The starting design is a 73-residue minibinder modelled against a phage integrase family protein from Geodermatophilus, possibly a single domain of it. Every structure and binding outcome here is predicted, not measured.

Target: MEAAHLTPAQVADLLRAAEDTRYAPLFALLVHTGLRRGEALALRWADVDLTKRLLRVRGTLARVQGRLVVTEPKTARSKRSVPLSAPAERLLRDVRATQDDERQQAGSVWQETGFVFTTVTGEPSDPRNALRALKVAATRAGLPHAGLHTLRHSAASVLLTSGVPLKVVSEILGHSSIAITGDVYGHVAPDVSRGAMDVLGAAFGE

Starting binder: MDEDEEEEEEEEIFDKKFELYSKANKKIQKKFKDNKKLFDEFNKEMQEAFLNFFSISLEEFKEKLEEIAKKIQ

Predicted complex (target, then binder):
């Protein structure tokens, strides 16, 4: 029997087991935002507004003919704004500070791609390498069946079991069910979406 | 199938299950929109079904939602 999602305690064990990898911030962002792995890996600093504490999902990172490129999301509804909890904001500020140091060390070999998650030379992170790093950390944490998808599913589980309305969860996760977000009880307000992200911050935050 | 393909398959299964869950929830809302007590009662059944969401196949999840739908009639 394998777990398709992790408890907050298991996520903490996993993140601790991954803390020495360059991918630990990616794993943390997935549980704090509910982003798909390709959406997080496609994130650029132009998509992140740390003053307004939100990010915008505009694409997904995919391999096309051997190259990593950002492609359009599967549906127009997958394009969305995701509010940032306080831990997610701090996480992204730390990523930027580390990247600034890496850019300085790389000097002229740094590629100015604008991605949030990069190699030490600024190129986009390879999803296969991120998954390999996750599998190593998961084995160390006693969670050998965890994958990158497990982190997003763990965020979804916390939102649903904490009583966050389904229409809010659907919007955060980028699902295309407009009928759920219709007029039964009104529209999702920005404050409601931000409140839901605070639930994730409380569950997974430090 | 390699681990990267497995990751994509798991995301697809999740998206399909979530779509089914959302449609079932919409049916409950339509039927009981004027009766918050009954809506809350069946929403709890949906949440209990969701606890199995991650551990059962797509077909098993469909069957569980159909069982709930029969109770709603």
């Amino acid at each position: 029997m394998e777990a398709a999602h992790l408890t907050p305690a298991q996520v903490a064990d996993l993140l601790r087991a991954a803390e020495d990898t360059r991918y630990a911030p990616l794993f943390a962002l997935l549980v704090h935002t509910g982003l798909r792995r390709g959406e997080a890996l496609a994130l650029r600093w132009a998509d992140v507004d740390l003053t307004k504490r939100l990010l915008r999902v505009r694409g997904t990172l995919a391999r096309v003919q051997g190259r990593l490129v950002v492609t359009e999301p599967k549906t127009a509804r997958s394009k969305r704004s995701v509010p940032l909890s306080a831990p997610a904001e701090r996480l992204l500020r730390d990523v930027r500070a580390t990247q600034d140091d890496e850019r300085q060390q790389a000097g002229s070999v740094w590629q100015e791609t604008g991605f949030v998650f990069t190699t030490v030379t600024g190129e986009p992170s390879d999803p296969r390498n991120a998954l390999r790093a996750l599998k190593v950390a998961a084995t160390r944490a006693g969670l050998p069946h965890a994958g990158l998808h497990t982190l997003r599913h763990s965020a979804a589980s916390v939102l649903l079991t904490s009583g966050v309305p389904l229409k809010v969860v659907s919007e955060i996760l980028g699902h295309s069910s407009i009928a759920i977000t219709g007029d039964v009880y009104g529209h999702v307000a920005p404050d409601v979406s931000r409140g839901a992200m605070d639930v994730l911050g409380a569950a997974f935050g430090e | 199938m390699d681990e990267d393909e497995e990751e994509e398959e798991e995301e697809e299964i999740f998206d399909k299950k979530f779509e089914l869950y959302s449609k079932a929830n919409k049916k409950i809302q339509k039927k009981f929109k004027d009766n918050k007590k009954l809506f809350d009662e069946f929403n709890k059944e949906m949440q209990e079904a969701f606890l199995n969401f991650f551990s059962i196949s797509l077909e098993e999840f469909k069957e569980k939602l159909e069982e709930i739908a029969k109770k709603i009639q």

The binder's first helix does most of the touching. Its acidic beginning faces target R36, R37, H149 and R152, while binder F14, F18 and Y21 lie along a more hydrophobic stretch that includes target L166 and L173. From the second helix, binder F50 rests on target L160, and F54 in the following loop reaches target A4, H5 and H153.

## Step 1: D4F/I28L

With D4F/I28L, predicted affinity increases relative to the starting design. Binder D4 forms a salt bridge with target R37 and touches R128. F4 gives up the bridge, hydrogen-bonds to R37 through its backbone and spreads across target R37, P127, R128 and L131. Arginine offers flat and aliphatic surfaces as well as charge, which plausibly suits a ring. Binder position 28 has no lasting contact either way, so F4 is the likelier contributor. This variant becomes the current lead.

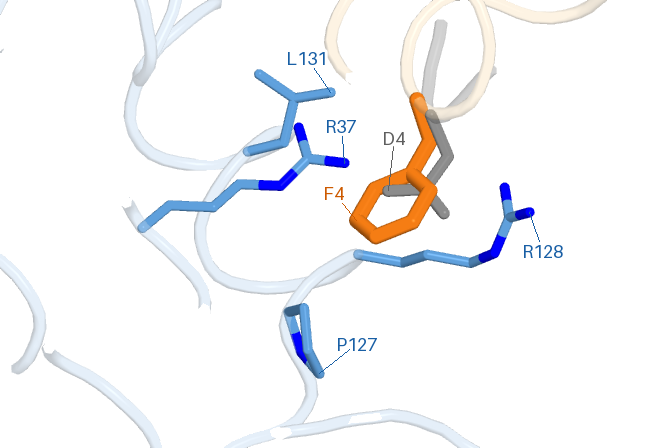
D4F beside target R37, P127, R128 and L131, with the old side chain gray, the new one orange and target residues blue. Each close-up shows one of several predicted models, with close polar atoms joined by dashes; only those that persist from model to model count as bonds in the text.

## Step 2: E10H/F14L

The predicted effect of E10H/F14L on affinity is strongly detrimental. Binder E10 hydrogen-bonds to target H149, whereas H10 only grazes H149 and H153. L14 leaves F14's place on target H153 for H175. The binder shifts, and its D15 loses a salt bridge to target R152. Either mutation could be responsible, and neither is kept.

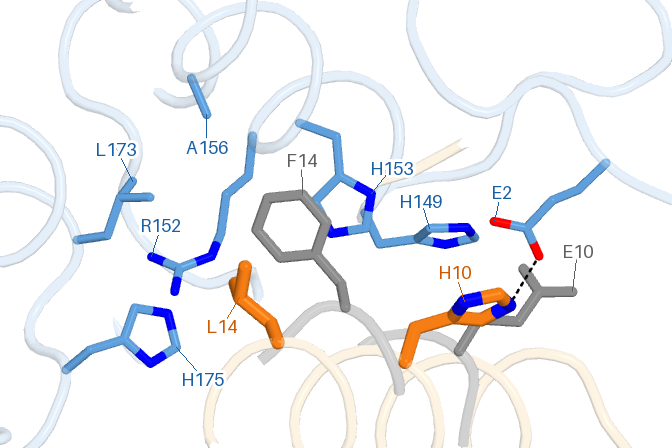
F14L and E10H with target H149, R152, H153 and H175.

## Step 3: F14L/Q47M

Predicted affinity for F14L/Q47M goes up. This time binder L14 stays on target H153 and adds R152. M47 loses glutamine's hydrogen bond to the backbone of target L160 but still lies against that leucine, a natural partner for a flexible, nonpolar side chain. Binder E11 takes over salt bridging to target R37 from E7 and E8. Since leucine is tolerated here, step 2's loss probably involves E10H. Both mutations join the current lead.

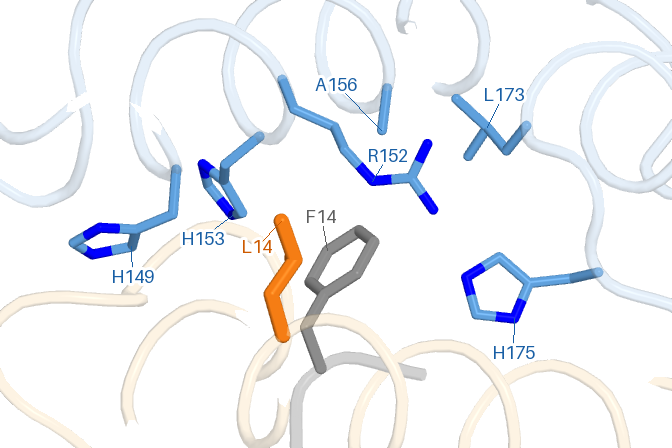
F14L with target H149, R152, H153 and L173.

## Step 4: E8D/E19M

E8D/E19M sharply lowers predicted affinity relative to the current lead. Both positions start with only glancing contacts. Binder D8 gains a salt bridge to target R37, and M19 reaches target S177. However, binder E11 loses its bonds to R37 and L14 leaves target R152, so the new contacts may displace more useful ones. The lead stands.

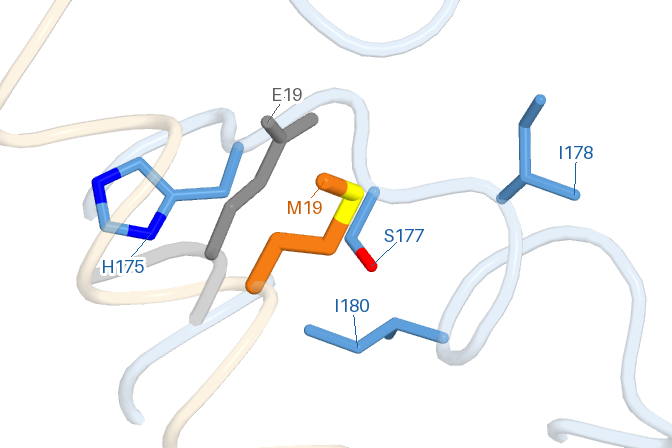
E19M near target H175, S177 and I180.

## Step 5: E7Q/F54L

E7Q/F54L is expected to be very damaging to affinity. Binder Q7 retains hydrogen bonds to target H149 and the L148 backbone, but loses E7's bond to the H149 backbone and much of its packing. Backbone NH groups generally favor a carboxylate over a neutral amide. Binder L54 touches only target A4, where the larger F54 spans A3 through L6, H145 and T150. Both sites lose contacts, so the cost cannot be assigned, and the pair is dropped.

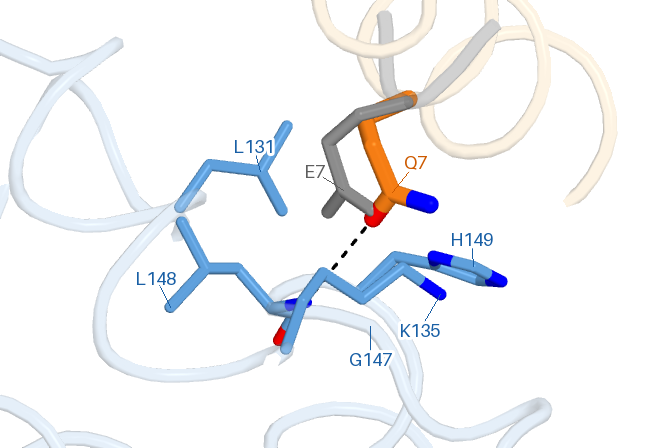
E7Q with target L131, G147, L148 and H149.

## Step 6: S22E/N52D

Predicted affinity for S22E/N52D falls steeply. Binder S22 sits against target L166 and N52 against target A4, but neither acidic replacement holds a contact. The pose moves, pulling binder Y21 off target L160 and N25 off L166. A plausible reading is that these nonpolar neighbors offer a carboxylate nothing in return for shedding water. The lead is unchanged.

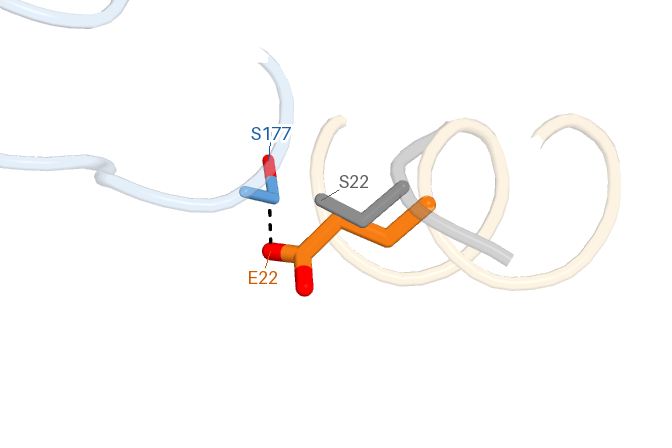
S22E near target S177, with the old binder laid onto the new pose.

## Step 7: F4L/L51R

The F4L/L51R variant has much lower predicted affinity than the current lead. Binder L4 touches the same target residues as F4. R51, however, loses L51's packing on target S157 and T161 and its backbone hydrogen bond to H5, and the binder shifts. Suspicion falls on the long, charged arginine, although the smaller side chain at position 4 may contribute. Neither is kept.

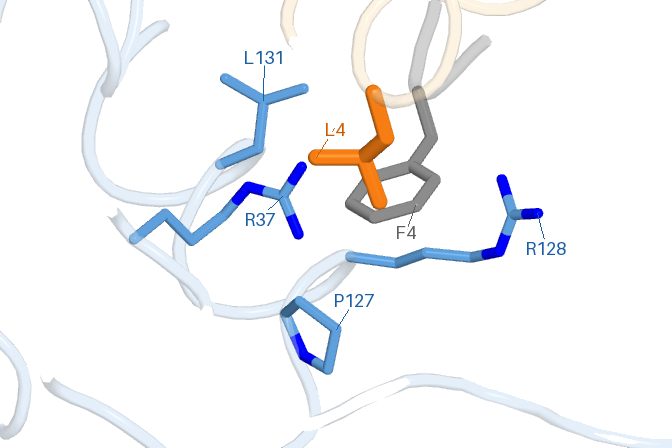
F4L with target R37, P127, R128 and L131.

## Step 8: L51I/F53Y

No appreciable effect on affinity is expected from L51I/F53Y. Binder I51 stays on target S157, trades T161 for H5, and now hydrogen-bonds through its backbone to H153. Y53 loses F53's backbone bond to target A4 and its packing on H149 and H153. Isoleucine seems a reasonable substitute for leucine, but the contacts do not explain why the losses at position 53 cost so little. The lead stays.

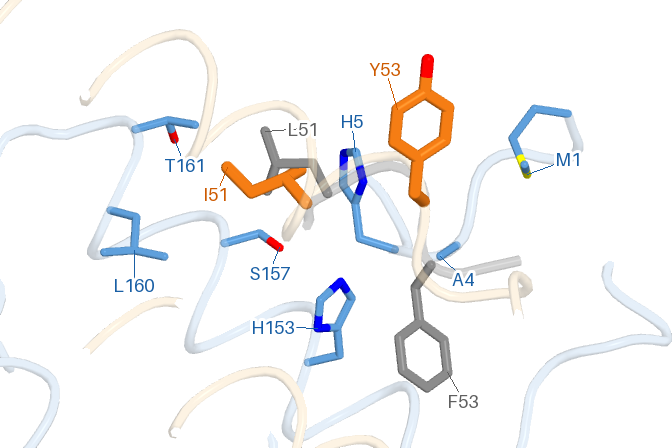
L51I and F53Y with target A4, H5, H153, S157 and T161.

## Step 9: E3L/N52E

Predicted affinity for E3L/N52E drops markedly. Binder E3 only brushes target L131 and K135, and L3 only L131. E52 weakens N52's contact with target A4, and binder F54 slips off A3. These changes seem too small to explain the result, though an acid at position 52 also features in step 6. The pair is set aside.

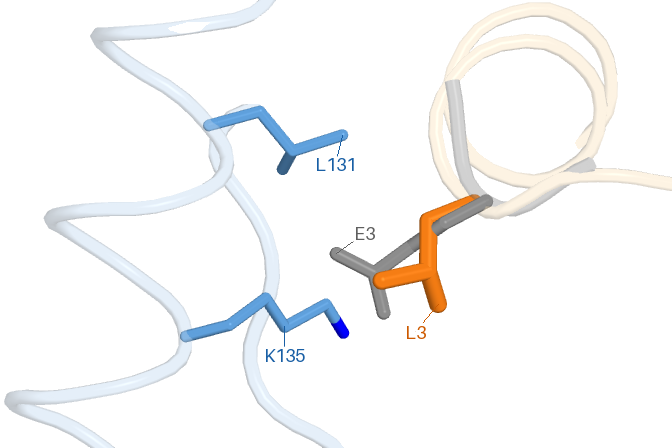
E3L near target L131 and K135.

## Step 10: F4D/S22V

F4D/S22V decreases predicted affinity relative to the current lead. Binder D4 recovers its salt bridge with target R37 but gives up P127 and L131. V22 keeps serine's contact with target L166 and adds I180. Together with step 1, this suggests that nonpolar coverage at position 4 is worth more than the charge pair, although valine's effect is not isolated. The lead keeps F4 and S22.

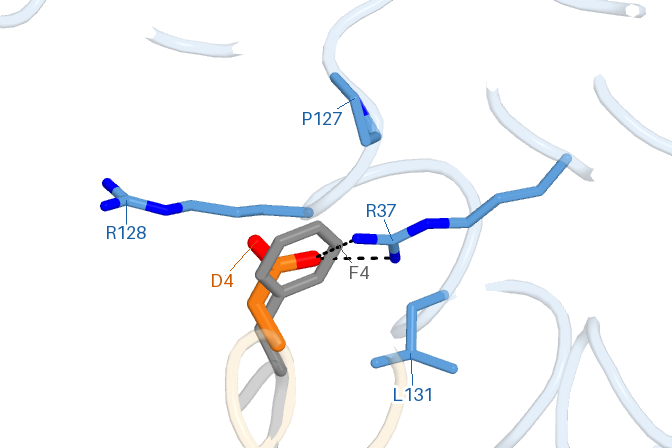
F4D with target R37, P127, R128 and L131.

## Step 11: E11D/F53I

The predicted effect of E11D/F53I is severely detrimental. The variant has no reliable modelled placement, so its contacts cannot be read. In the current lead, binder E11 bonds to both the side chain and backbone of target R37, and F53 lies against target H149 and H153. Aspartate's shorter reach or isoleucine's branched shape might be the problem. Neither is adopted.

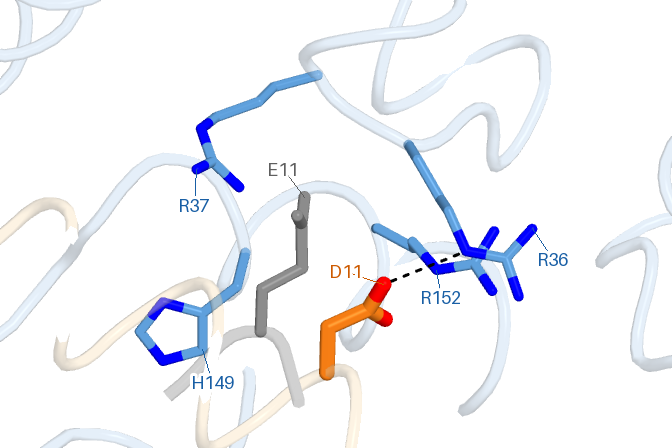
E11D with target R36, R37, H149 and R152.

## Step 12: D2N/K26M

Predicted affinity for D2N/K26M goes down. Binder D2 forms a salt bridge with target R128, while neutral N2 finds no stable partner. Position 26 of the binder only skims target T181, whether as lysine or methionine. The missing charge pair is the simplest explanation, though binder N52 also leaves target A4. The lead is retained.

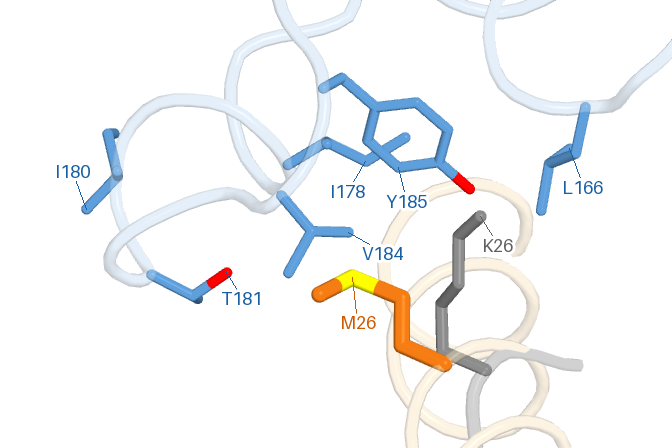
K26M near target I180 and T181.

## Step 13: F53H/S55T

With F53H/S55T, predicted affinity rises above the current lead's. Binder H53 preserves the backbone bond to target A4 and the packing on H153, while contact with target H149 passes to binder L14. S55 scarcely meets target E2, and T55 has no persistent contact. A smaller, more polar ring may suit this histidine-rich surface, but the contacts give no clear reason for the gain. Both mutations are carried forward.

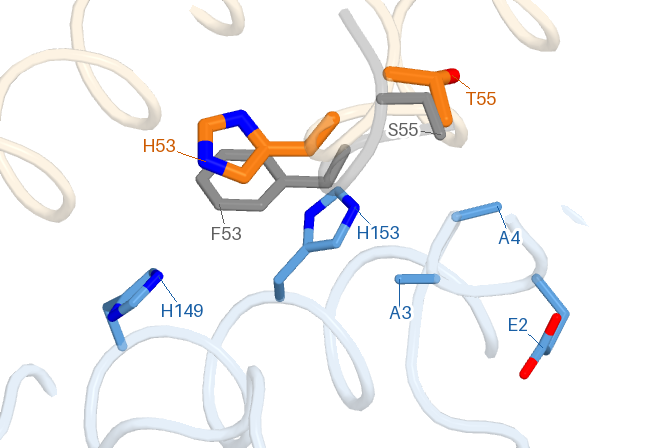
F53H and S55T with target E2, A4, H149 and H153.

## Step 14: M47E/L51F

M47E/L51F is expected to weaken affinity greatly. Binder position 47 moves from target L160 to L166. F51 lands on target L160 and T161, abandoning L51's packing on S157 and backbone bond to H153. The pose shifts, and binder Y21 loses L160. A charge among leucines and a bulkier residue at position 51 could each disturb the fit. Both are discarded.

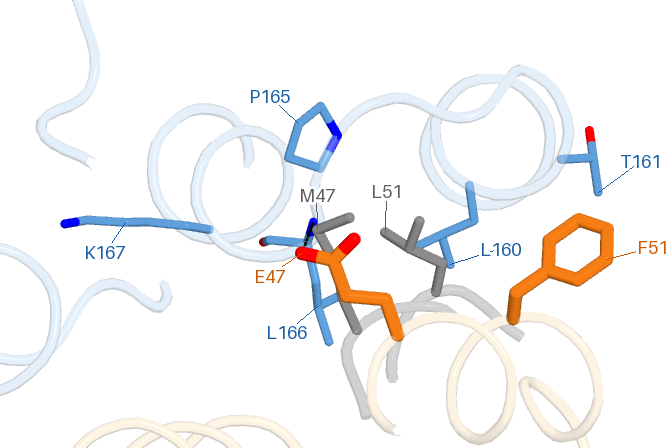
L51F and M47E with target L160, T161 and L166, the old binder laid onto the new pose.

## Step 15: F18I/H53A

Predicted affinity for F18I/H53A declines heavily. Binder F18 covers target L166, V169, S170, L173 and H175, but I18 reaches only H175, probably leaving that hydrophobic patch unfilled. A53 loses histidine's contacts with target A4 and H153. Because position 53 loses its contacts harmlessly in step 8, F18I is the stronger suspect. The lead holds.

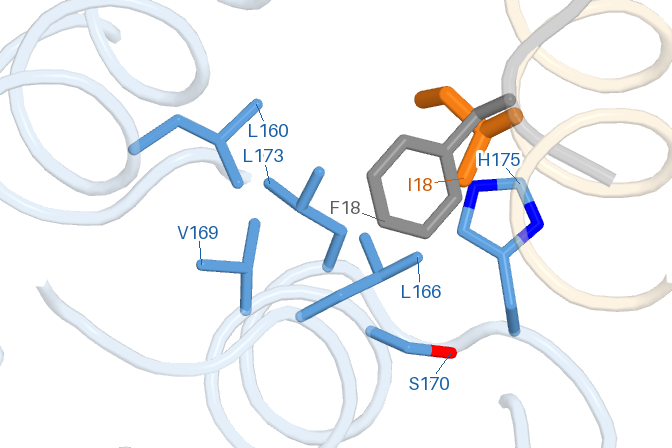
F18I with target L166, V169, S170, L173 and H175.

## Step 16: L14H/F54W

L14H/F54W has lower predicted affinity than the current lead. Binder H14 gains a hydrogen bond to target H153 but loses L14's packing on H149. W54 hydrogen-bonds to the backbone of target A3 and A4, and swaps F54's contact with H5 for H149. The added bonds may not repay the cost of burying polar groups, though the contacts do not settle this. Neither mutation is kept.

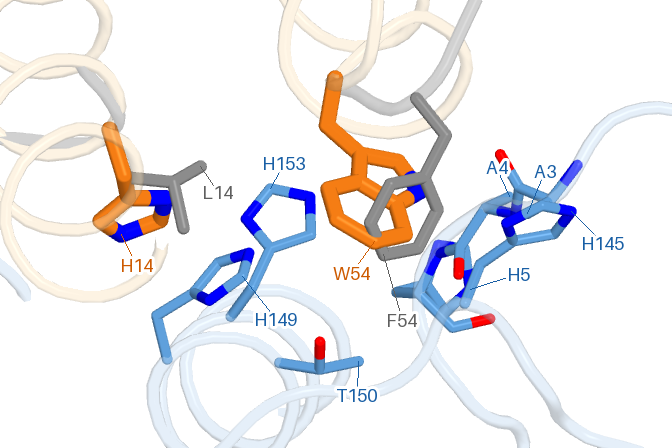
F54W and L14H with target A3, A4, H5, H149 and H153.

The best design is the lead from step 13, carrying D4F/F14L/I28L/Q47M/F53H/S55T. Its interface is confidently modelled, and its predicted affinity is far above the starting design's.

Final binder: MDEFEEEEEEEEILDKKFELYSKANKKLQKKFKDNKKLFDEFNKEMMEAFLNHFTISLEEFKEKLEEIAKKIQ

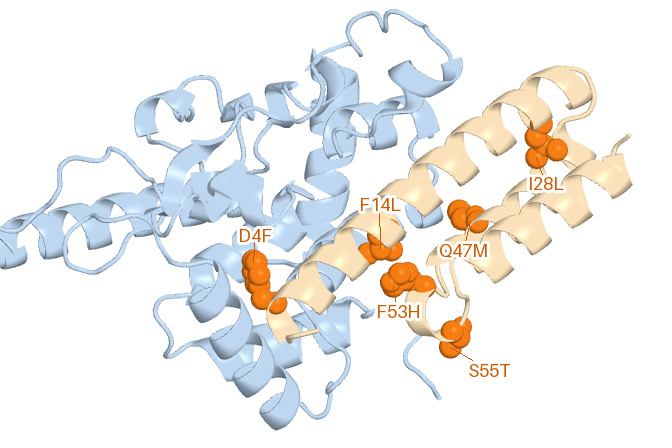
The final complex, with the target pale blue, the binder pale orange and side chains that differ from the start as orange spheres.

Because mutations always come in pairs, preferences at single positions are inferences. Along the binder's first helix, the predictions favor F4 over target P127, L131 and the neighboring arginines, L14 against target H149 and H153, and the broad ring of F18 across target L166 to H175. Acids belong where they have definite partners: binder D2 at target R128, E7 at the L148 and H149 backbone, E10 at H149, and D15 at R36 and R152. Binder E11, which ends up against target R36, is also best left at full length.

At the other end, the predictions favor binder M47, F50 and Y21 around target L160, and leucine or isoleucine at binder position 51 against target S157. A ring, preferably histidine, suits binder position 53, and phenylalanine at 54 covers target A3 to H5 and T150.

They disfavor acids at binder positions 22, 47 and 52, arginine or phenylalanine at 51, and smaller side chains at 18 and 54. Extra polar bonds are not enough on their own, since a salt bridge from binder position 8 to target R37 keeps reappearing in variants predicted to bind more weakly.